The binder covers a strongly basic surface of bS20c, a small ribosomal subunit protein from the chloroplasts of flowering plants. The surface consists of two helical stretches and a loop, rich in arginine, lysine and histidine. All structures and outcomes here are computed, so a change in binding is a prediction, never a measurement.

Target: MRVIERPTRRSVVCEAAPNKKPDSAAKRARQAEKRRIYHKAHKSEIKTRMKKVMEALDVLKKKSDAQAEEILPIEKLIAEAYSTIDKAVKVRTLHRNTGAHRKSRLARRKKAVEIHHGWYTPAASDITT

Starting binder: SGEYSPEEEAYIDRLVNQILPLSYALAEEARRRGMSAEALERRLIREIRRLLGSPELYDKMADTIEDIIDDTLDEYQ

The predicted pose of the binder on its target:
């Protein structure tokens, strides 16, 4: 009996082309990739803004003749980083606890520089938890 | 990290609340032992995988876990 030599073409549509399921999966994959790229770019911006703050704080810490007013431009950089972090948490790019920790880290690093130069004296309430 | 039901969000929040203290404790122990940041990173990944117990759950939370590990290592160094 004759063997099968049924031509198999890429354009032959069987169950492989129900527009609903294969298209839905491919659409979800494309949308997930777009979100991944957006989230990665947003996280990178946060890291860049935090790095600017940390570098400025390090420069100020090492400056022996620093004046207390020199913290003000760095406070502006911190506010910008906070805003970027808050936006990322709002759109779920970043988990809220991670956002809070990053803000706390920025605040702690600024305070450490202020203590280093004697512009701030820790109160008893600042040394708990 | 995608859209989750309120129950899924609460479950993920509980997992994050377990992962964060674990990461802090591992970093504190690593500092006492004088471990390299690379050794700490490997241990963080291993212990978080063990805590979650599911490769699928780890992959689902991978972005959040990566953020936690990065923050832990940045503060460690």
């Amino acid at each position: 009996m004759r063997v099968i030599e049924r031509p198999t073409r890429r354009s032959v549509v069987c169950e492989a082309a129900p527009n609903k399921k294969p298209d839905s999966a491919a659409k979800r994959a494309r949308q997930a990739e777009k979100r991944r790229i957006y989230h990665k770019a947003h996280k990178s911006e946060i890291k860049t803004r935090m790095k600017k703050v940390m570098e400025a704080l390090d420069v100020l810490k090492k400056k022996s003749d620093a004046q207390a007013e020199e913290i003000l431009p760095i406070e502006k950089l911190i506010a910008e980083a906070y805003s970027t972090i808050d936006k990322a948490v709002k759109v779920r790019t970043l988990h809220r606890n991670t956002g809070a920790h990053r803000k706390s880290r920025l605040a702690r690093r600024k305070k450490a520089v202020e203590i280093h130069h004697g512009w701030y004296t820790p109160a008893a309430s600042d040394i708990t938890t | 990290s995608g859209e989750y039901s309120p129950e899924e969000e609460a479950y993920i929040d509980r997992l994050v609340n377990q992962i964060l203290p674990l990461s802090y404790a591992l970093a504190e122990e690593a500092r006492r032992r004088g471990m390299s940041a690379e050794a700490l990173e490997r241990r963080l990944i291993r212990e978080i995988r063990r805590l979650l117990g599911s490769p699928e759950l780890y992959d689902k939370m991978a972005d959040t876990i990566e953020d936690i590990i990065d923050d832990t290592l940045d503060e460690y160094q």

The 77-residue binder lays helix 1 along the target's H95 to H101, while helix 3 faces the target's K43, K47, R102 and R105. Each round makes substitutions in the binder and compares the result with the reference, the best design so far.

## Round 1: N17D+D63L

N17D+D63L is predicted to bind worse than the starting design. In the reference, the binder's N17 hydrogen-bonds to the target's N97, and D63 only grazes the target's K43. The variant cannot be placed with confidence. Aspartate lacks asparagine's hydrogen-bond donor, which may matter, but either substitution could be responsible.

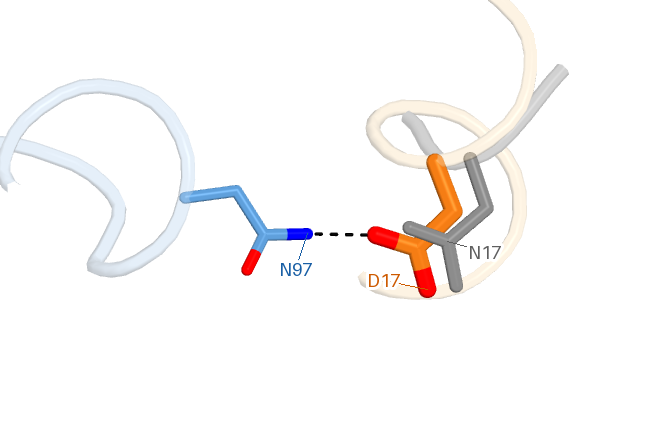
N17D beside the target's N97, with the old side chain gray, the new one orange and target residues blue. The close-ups each come from a single predicted structure, whose polar contacts are dashed; the description keeps to bonds found in a majority of the models.

## Round 2: D13Q+I68V

This pair comes out far behind in the prediction. The binder's D13 normally hydrogen-bonds to the target's H95 and forms a salt bridge with its R96, while I68 brushes the target's T98. No reliable pose emerges. Glutamine's extra length may fit poorly here, although this round cannot separate the substitutions.

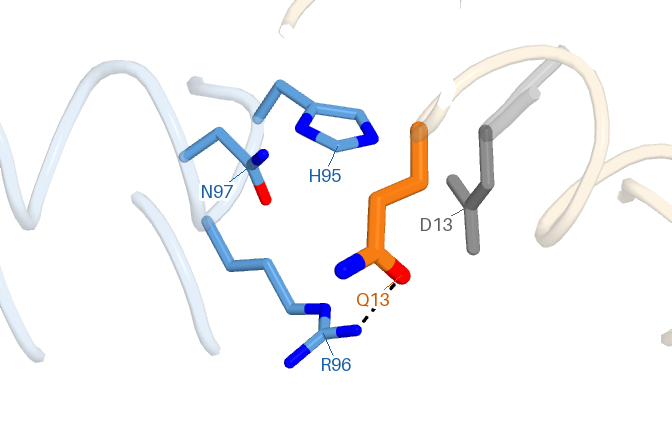
D13Q with the target's H95, R96 and N97.

## Round 3: D67S+D74M

Predicted binding is much worse with D67S+D74M. Both aspartates sit on helix 3 and form salt bridges, D67 with the target's K43 and D74 with its R105. Removing two negative charges opposite a basic surface is a plausible cause, but the modelled complex is too uncertain to read.

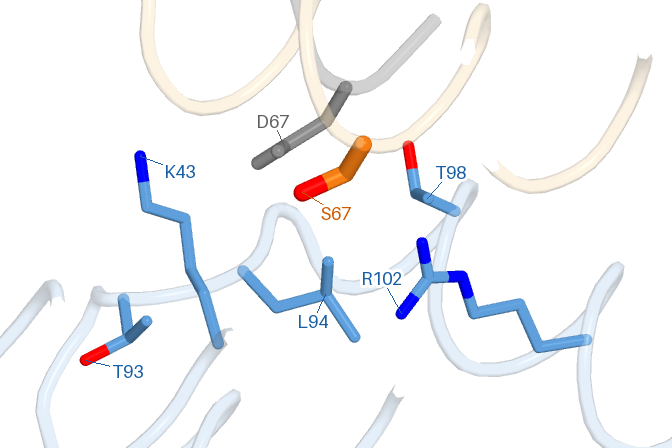
D67S with the target's K43, T93, L94, T98 and R102.

## Round 4: P21A

P21A is predicted to bind better and becomes the reference. Neither proline nor alanine at this helix 1 position makes steady contact with the target. Nearby, however, the binder's D13 gains packing against the target's H95 and a backbone hydrogen bond with N97, and the binder's L20 reaches the target's H101. Proline interrupts a helix's hydrogen bonding, so alanine probably lets helix 1 seat more evenly.

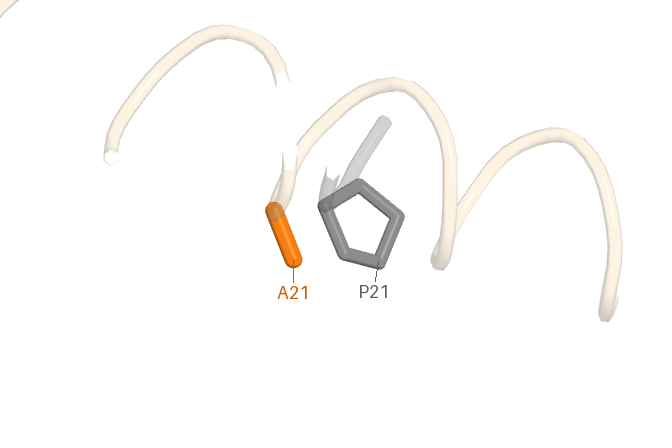
P21A, with no target residue close enough to draw.

## Round 5: E9L+L20Y

E9L+L20Y comes out level in the prediction, so the reference stays. Leucine at binder position 9 gives up a salt bridge with the target's R92. Tyrosine at 20 loses leucine's contact with the target's N97, keeps H101, and adds packing and a hydrogen bond with T98. The binder's Y24 also engages H101. Gains and losses may cancel.

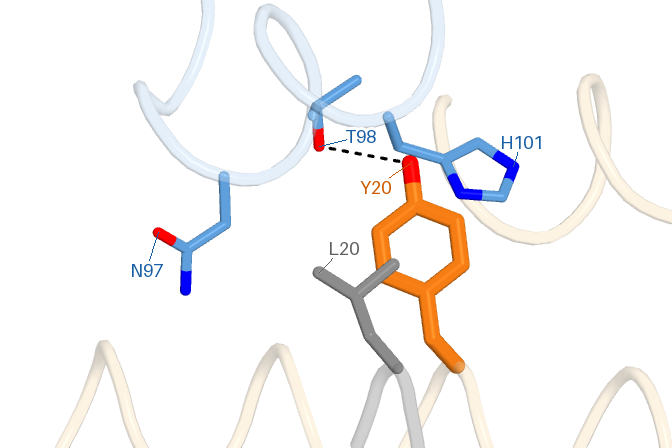
L20Y with the target's N97, T98 and H101.

## Round 6: I68V

Alone, I68V leaves predicted binding essentially unchanged and is not kept. Both side chains make only glancing contact with the target's T98. This points to D13Q as the likelier culprit in round 2, though the reference has since changed.

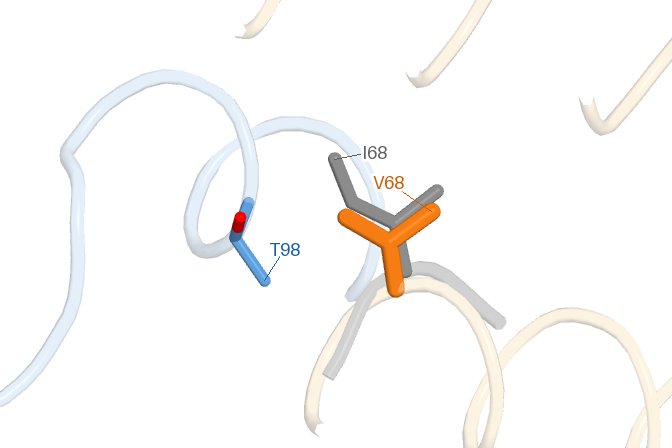
I68V beside the target's T98.

## Round 7: I12L+D13Y

The prediction puts I12L+D13Y far behind. The binder's I12 hardly meets the target's H95, whereas D13 engages H95, R96 and N97 together. The variant has no dependable pose. Tyrosine, like glutamine, may be too large for position 13, though I12L could contribute.

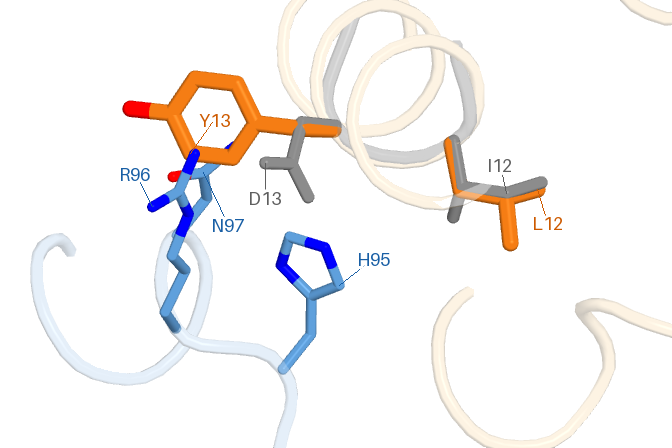
I12L+D13Y laid onto the reference pose, with the target's H95, R96 and N97.

## Round 8: V16I+L20N

V16I+L20N is predicted to bind worse. Isoleucine at binder position 16 packs against the target's H95 as valine does. Asparagine at 20 loses leucine's packing against the target's N97 and scarcely reaches H101. The pose shifts, and the binder's D13 loses the contacts gained in round 4. Reduced nonpolar contact at 20 is a reasonable, unproven explanation.

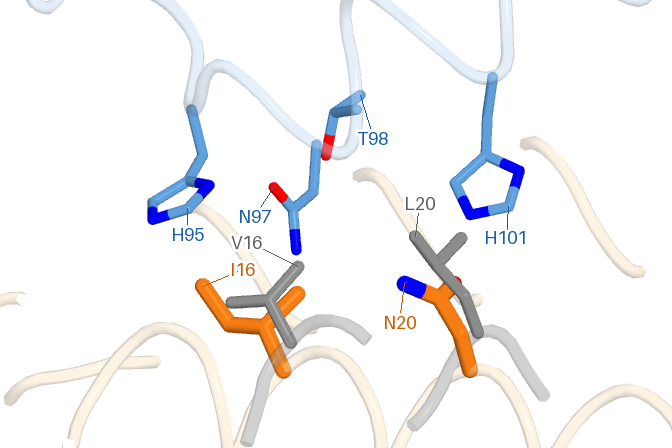
V16I+L20N with the target's H95, N97, T98 and H101.

## Round 9: D13S+Y24D

D13S+Y24D comes out ahead in the prediction, and both substitutions are carried forward. Serine at binder position 13 hydrogen-bonds to the target's H95 and R96 and retains the backbone bond with N97, so a small polar group appears sufficient without charge. Aspartate at 24 hydrogen-bonds to the target's H101, where tyrosine has no steady contact.

Elsewhere, the binder's D71 gains a salt bridge with the target's R105, its E75 switches from R108 to R109, and its E9 lets go of R92. Neither substitution can be credited separately.

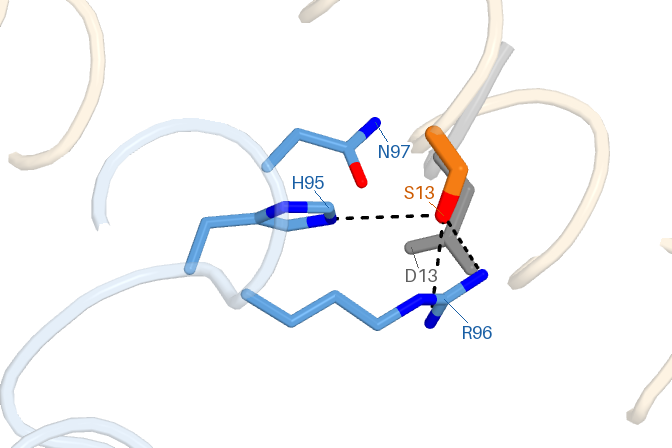
D13S with the target's H95, R96 and N97.

## Round 10: G2H+D63F

With G2H+D63F, the design is predicted to bind better and becomes the reference. Binder position 2, in a loop, has no steady contact before or after. Phenylalanine at 63 replaces a marginally engaged aspartate and packs against the target's H39 and T93, while the binder's D67 adds a salt bridge with R102. The ring seems to cover previously unused surface, though G2H may contribute.

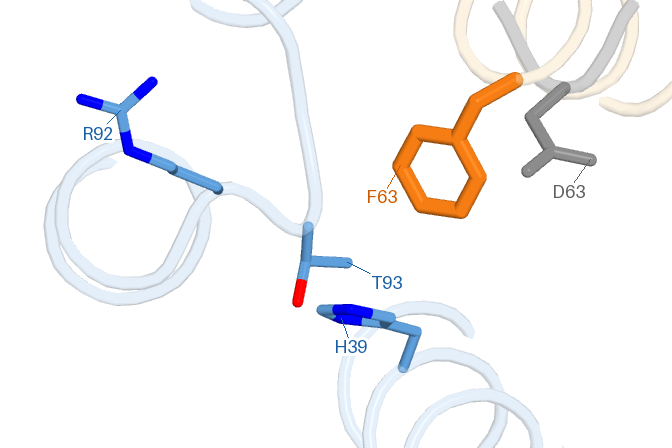
D63F with the target's H39, R92 and T93.

## Round 11: L20K+D67R

L20K+D67R falls far behind in the prediction, with no trustworthy pose. In the reference, the binder's L20 packs against the target's N97 and H101, and D67 pairs with its K43 and R102. Both replacements bring positive charge to an already positive surface, so repulsion is a likely explanation.

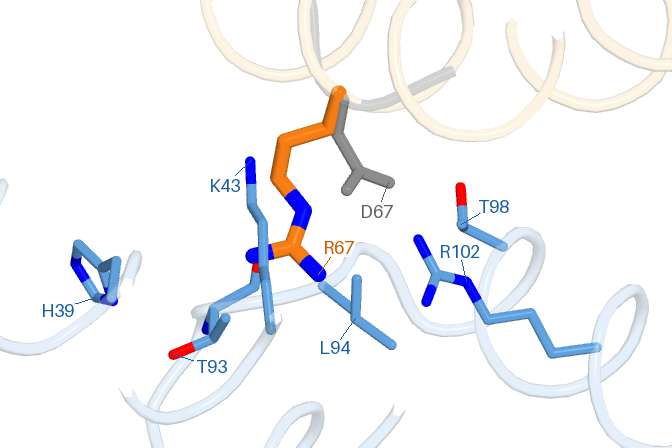
D67R laid onto the reference pose, with the target's H39, K43, T93, L94, T98 and R102.

## Round 12: D71A

D71A is predicted to bind much worse. The binder's D71 packs against the target's R102 and forms salt bridges with R102 and R105. Alanine offers only a backbone hydrogen bond with R105. New contacts, including a salt bridge from the binder's D24 to R105, evidently fail to compensate. This single substitution suggests that a carboxylate between the two arginines is an anchor.

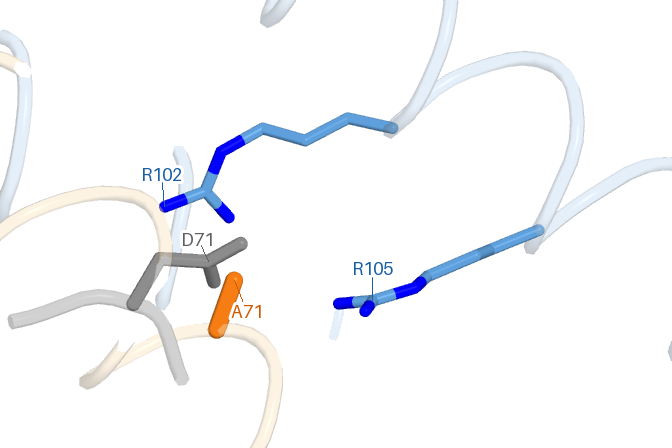
D71A with the target's R102 and R105.

## Round 13: E3D+L20H

E3D+L20H comes out well behind in the prediction. Binder position 3 makes no steady contact in either form. Histidine at 20 packs against and hydrogen-bonds to the target's T98 and H101, but gives up N97, and the binder's E75 loses its hold on R105. Added hydrogen bonds do not guarantee a predicted gain.

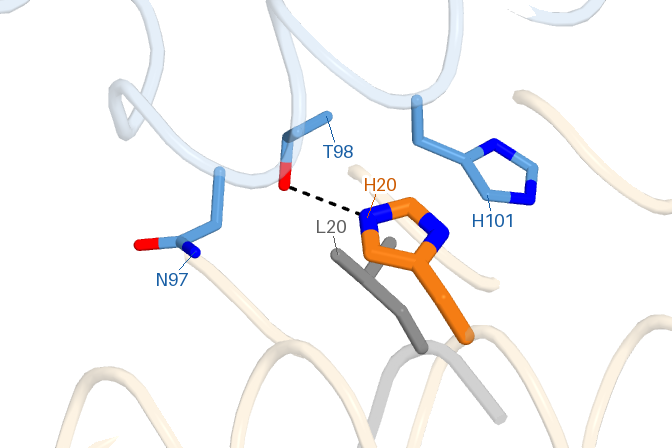
L20H with the target's N97, T98 and H101.

## Round 14: F63Y+E75V

F63Y+E75V is predicted to bind better and is the new reference. Tyrosine at binder position 63 loses contact with the target's H39, keeps packing against T93, and hydrogen-bonds to the T93 backbone. Valine at 75 still packs against the target's R105 but surrenders salt bridges with R105 and R109. Those bridges appear dispensable, perhaps because they are exposed to water. Either substitution could supply the gain.

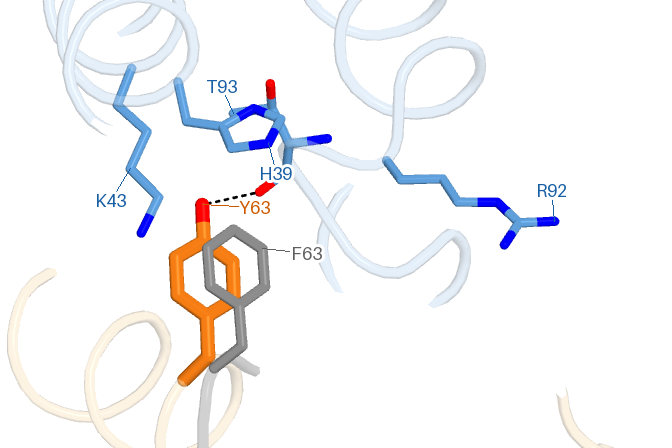
F63Y with the target's H39, K43, R92 and T93.

## Round 15: L20H+Y63F

Predicted binding is far worse for L20H+Y63F. The binder's L20 now spans the target's N97, T98 and H101, and histidine again trades N97 for hydrogen bonds to the other two. Phenylalanine at 63 packs against the target's H39, K43 and T93 but cannot make tyrosine's hydrogen bond. The binder's I68 also leaves T98. Either substitution might account for the decline.

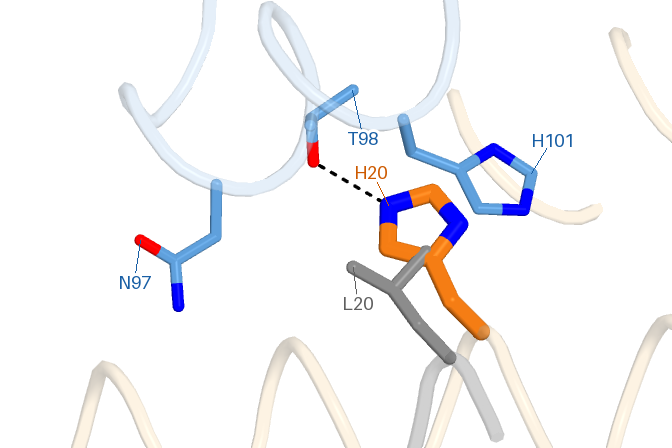
L20H among the target's N97, T98 and H101.

## Round 16: T64D+D74E

T64D+D74E roughly ties in the prediction and is not retained. Binder position 64 stays at the fringe, near the target's H95. At 74, aspartate's salt bridge, now with the target's K47, gives way to simple packing by glutamate. The binder's N-terminal region gains contacts with the target's R92 and H95, while its L20 and I68 lose T98, perhaps an even exchange.

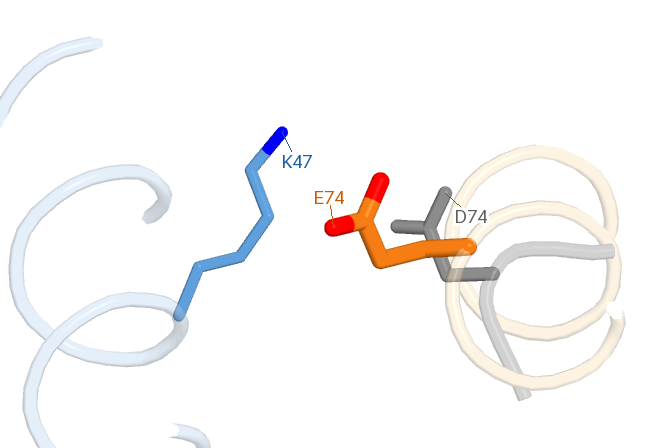
D74E beside the target's K47.

## Round 17: L20H

By itself, L20H is predicted to bind much worse. Histidine makes the same hydrogen bonds with the target's T98 and H101 and again loses N97. The binder's S13 loses its backbone bond with N97, and its I68 loses packing against T98. L20H is thus sufficient to explain round 15. Its polar ring may disturb the neighboring fit more than its hydrogen bonds repay.

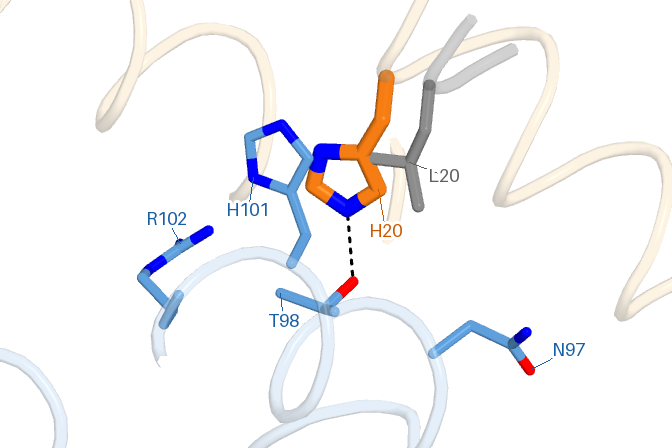
L20H with the target's N97, T98, H101 and R102.

## Round 18: L20H+D67N

L20H+D67N is predicted to bind about as well as the reference, which stands. Histidine's contacts are as in round 17. Asparagine at binder position 67 replaces salt bridges to the target's K43 and R102 with hydrogen bonds to K43 and the T93 backbone, and packs against L94. The binder's E66 now pairs with K43, and its D24 with R105. D67N therefore offsets the predicted cost of L20H, possibly through this rearranged network. Its effect alongside leucine is untested.

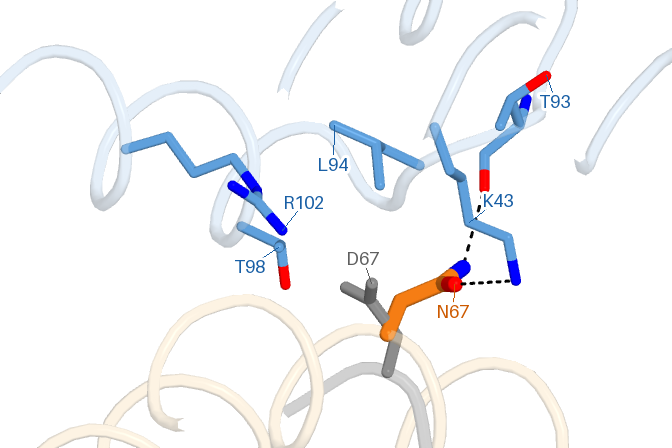
D67N with the target's K43, T93, L94, T98 and R102.

## Round 19: L20F+D71E

L20F+D71E lands far behind in the prediction. Phenylalanine at binder position 20 packs against the target's T98 and H101 but not N97, and the binder's S13 and N17 lose their backbone bond and packing, respectively, with N97. Glutamate at 71 retains aspartate's contacts with the target's R102 and R105 and adds a hydrogen bond to H101. Since tyrosine at 20 is tolerated in round 5, these contacts do not settle the cause.

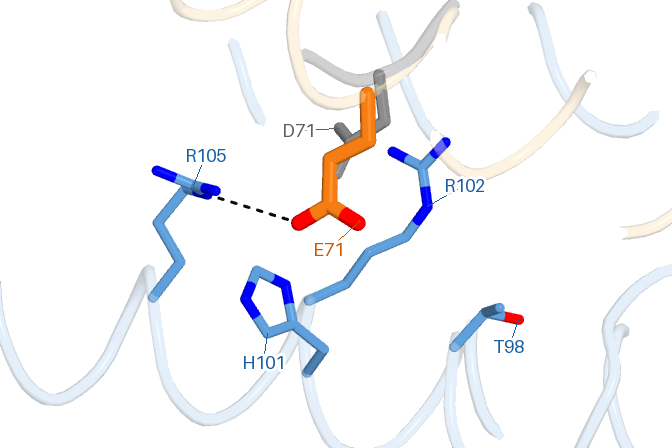
D71E with the target's T98, H101, R102 and R105, the reference binder laid onto the new pose.

## The resulting design

The best design is that of round 14, carrying G2H+D13S+P21A+Y24D+D63Y+E75V. It has a confidently modelled interface and is predicted to bind far better than the starting binder.

Final binder: SHEYSPEEEAYISRLVNQILALSDALAEEARRRGMSAEALERRLIREIRRLLGSPELYDKMAYTIEDIIDDTLDVYQ

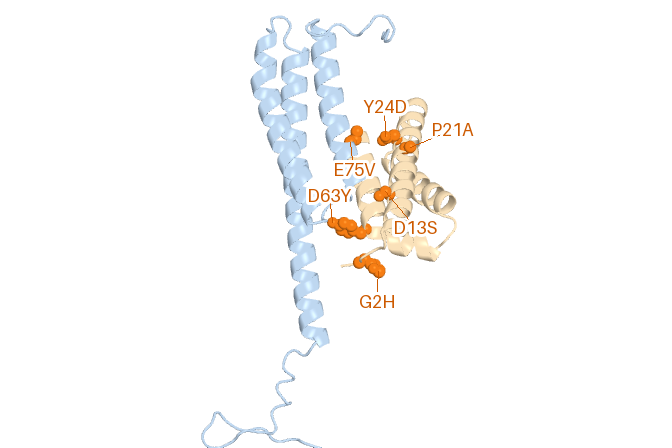
The final complex, with the target pale blue, the binder pale orange and side chains that differ from the start as orange spheres.

On helix 1, the predictions favor a small polar residue at 13, facing the target's R96 and N97, and alanine over proline at 21. The binder's V16 and N17 continue the contact along the target's H95 and N97, and aspartate at 24 reaches H101. Leucine at 20 covers the target's N97, T98 and H101, and no variant replacing it comes out ahead.

On helix 3, they favor aspartate at 71, against the target's R102 and R105, and an aromatic residue at 63, with tyrosine bonding to the target's T93. The binder's D67 and D74 meet the target's K43 and K47, although asparagine can serve at 67 alongside L20H. Position 75 needs no charge, and valine there packs against the target's R105.

The predictions argue against removing the carboxylate at binder position 71 or introducing histidine alone at 20. Less certainly, because the substitutions come in pairs, they also disfavor larger side chains at 13 and added positive charge facing this basic surface.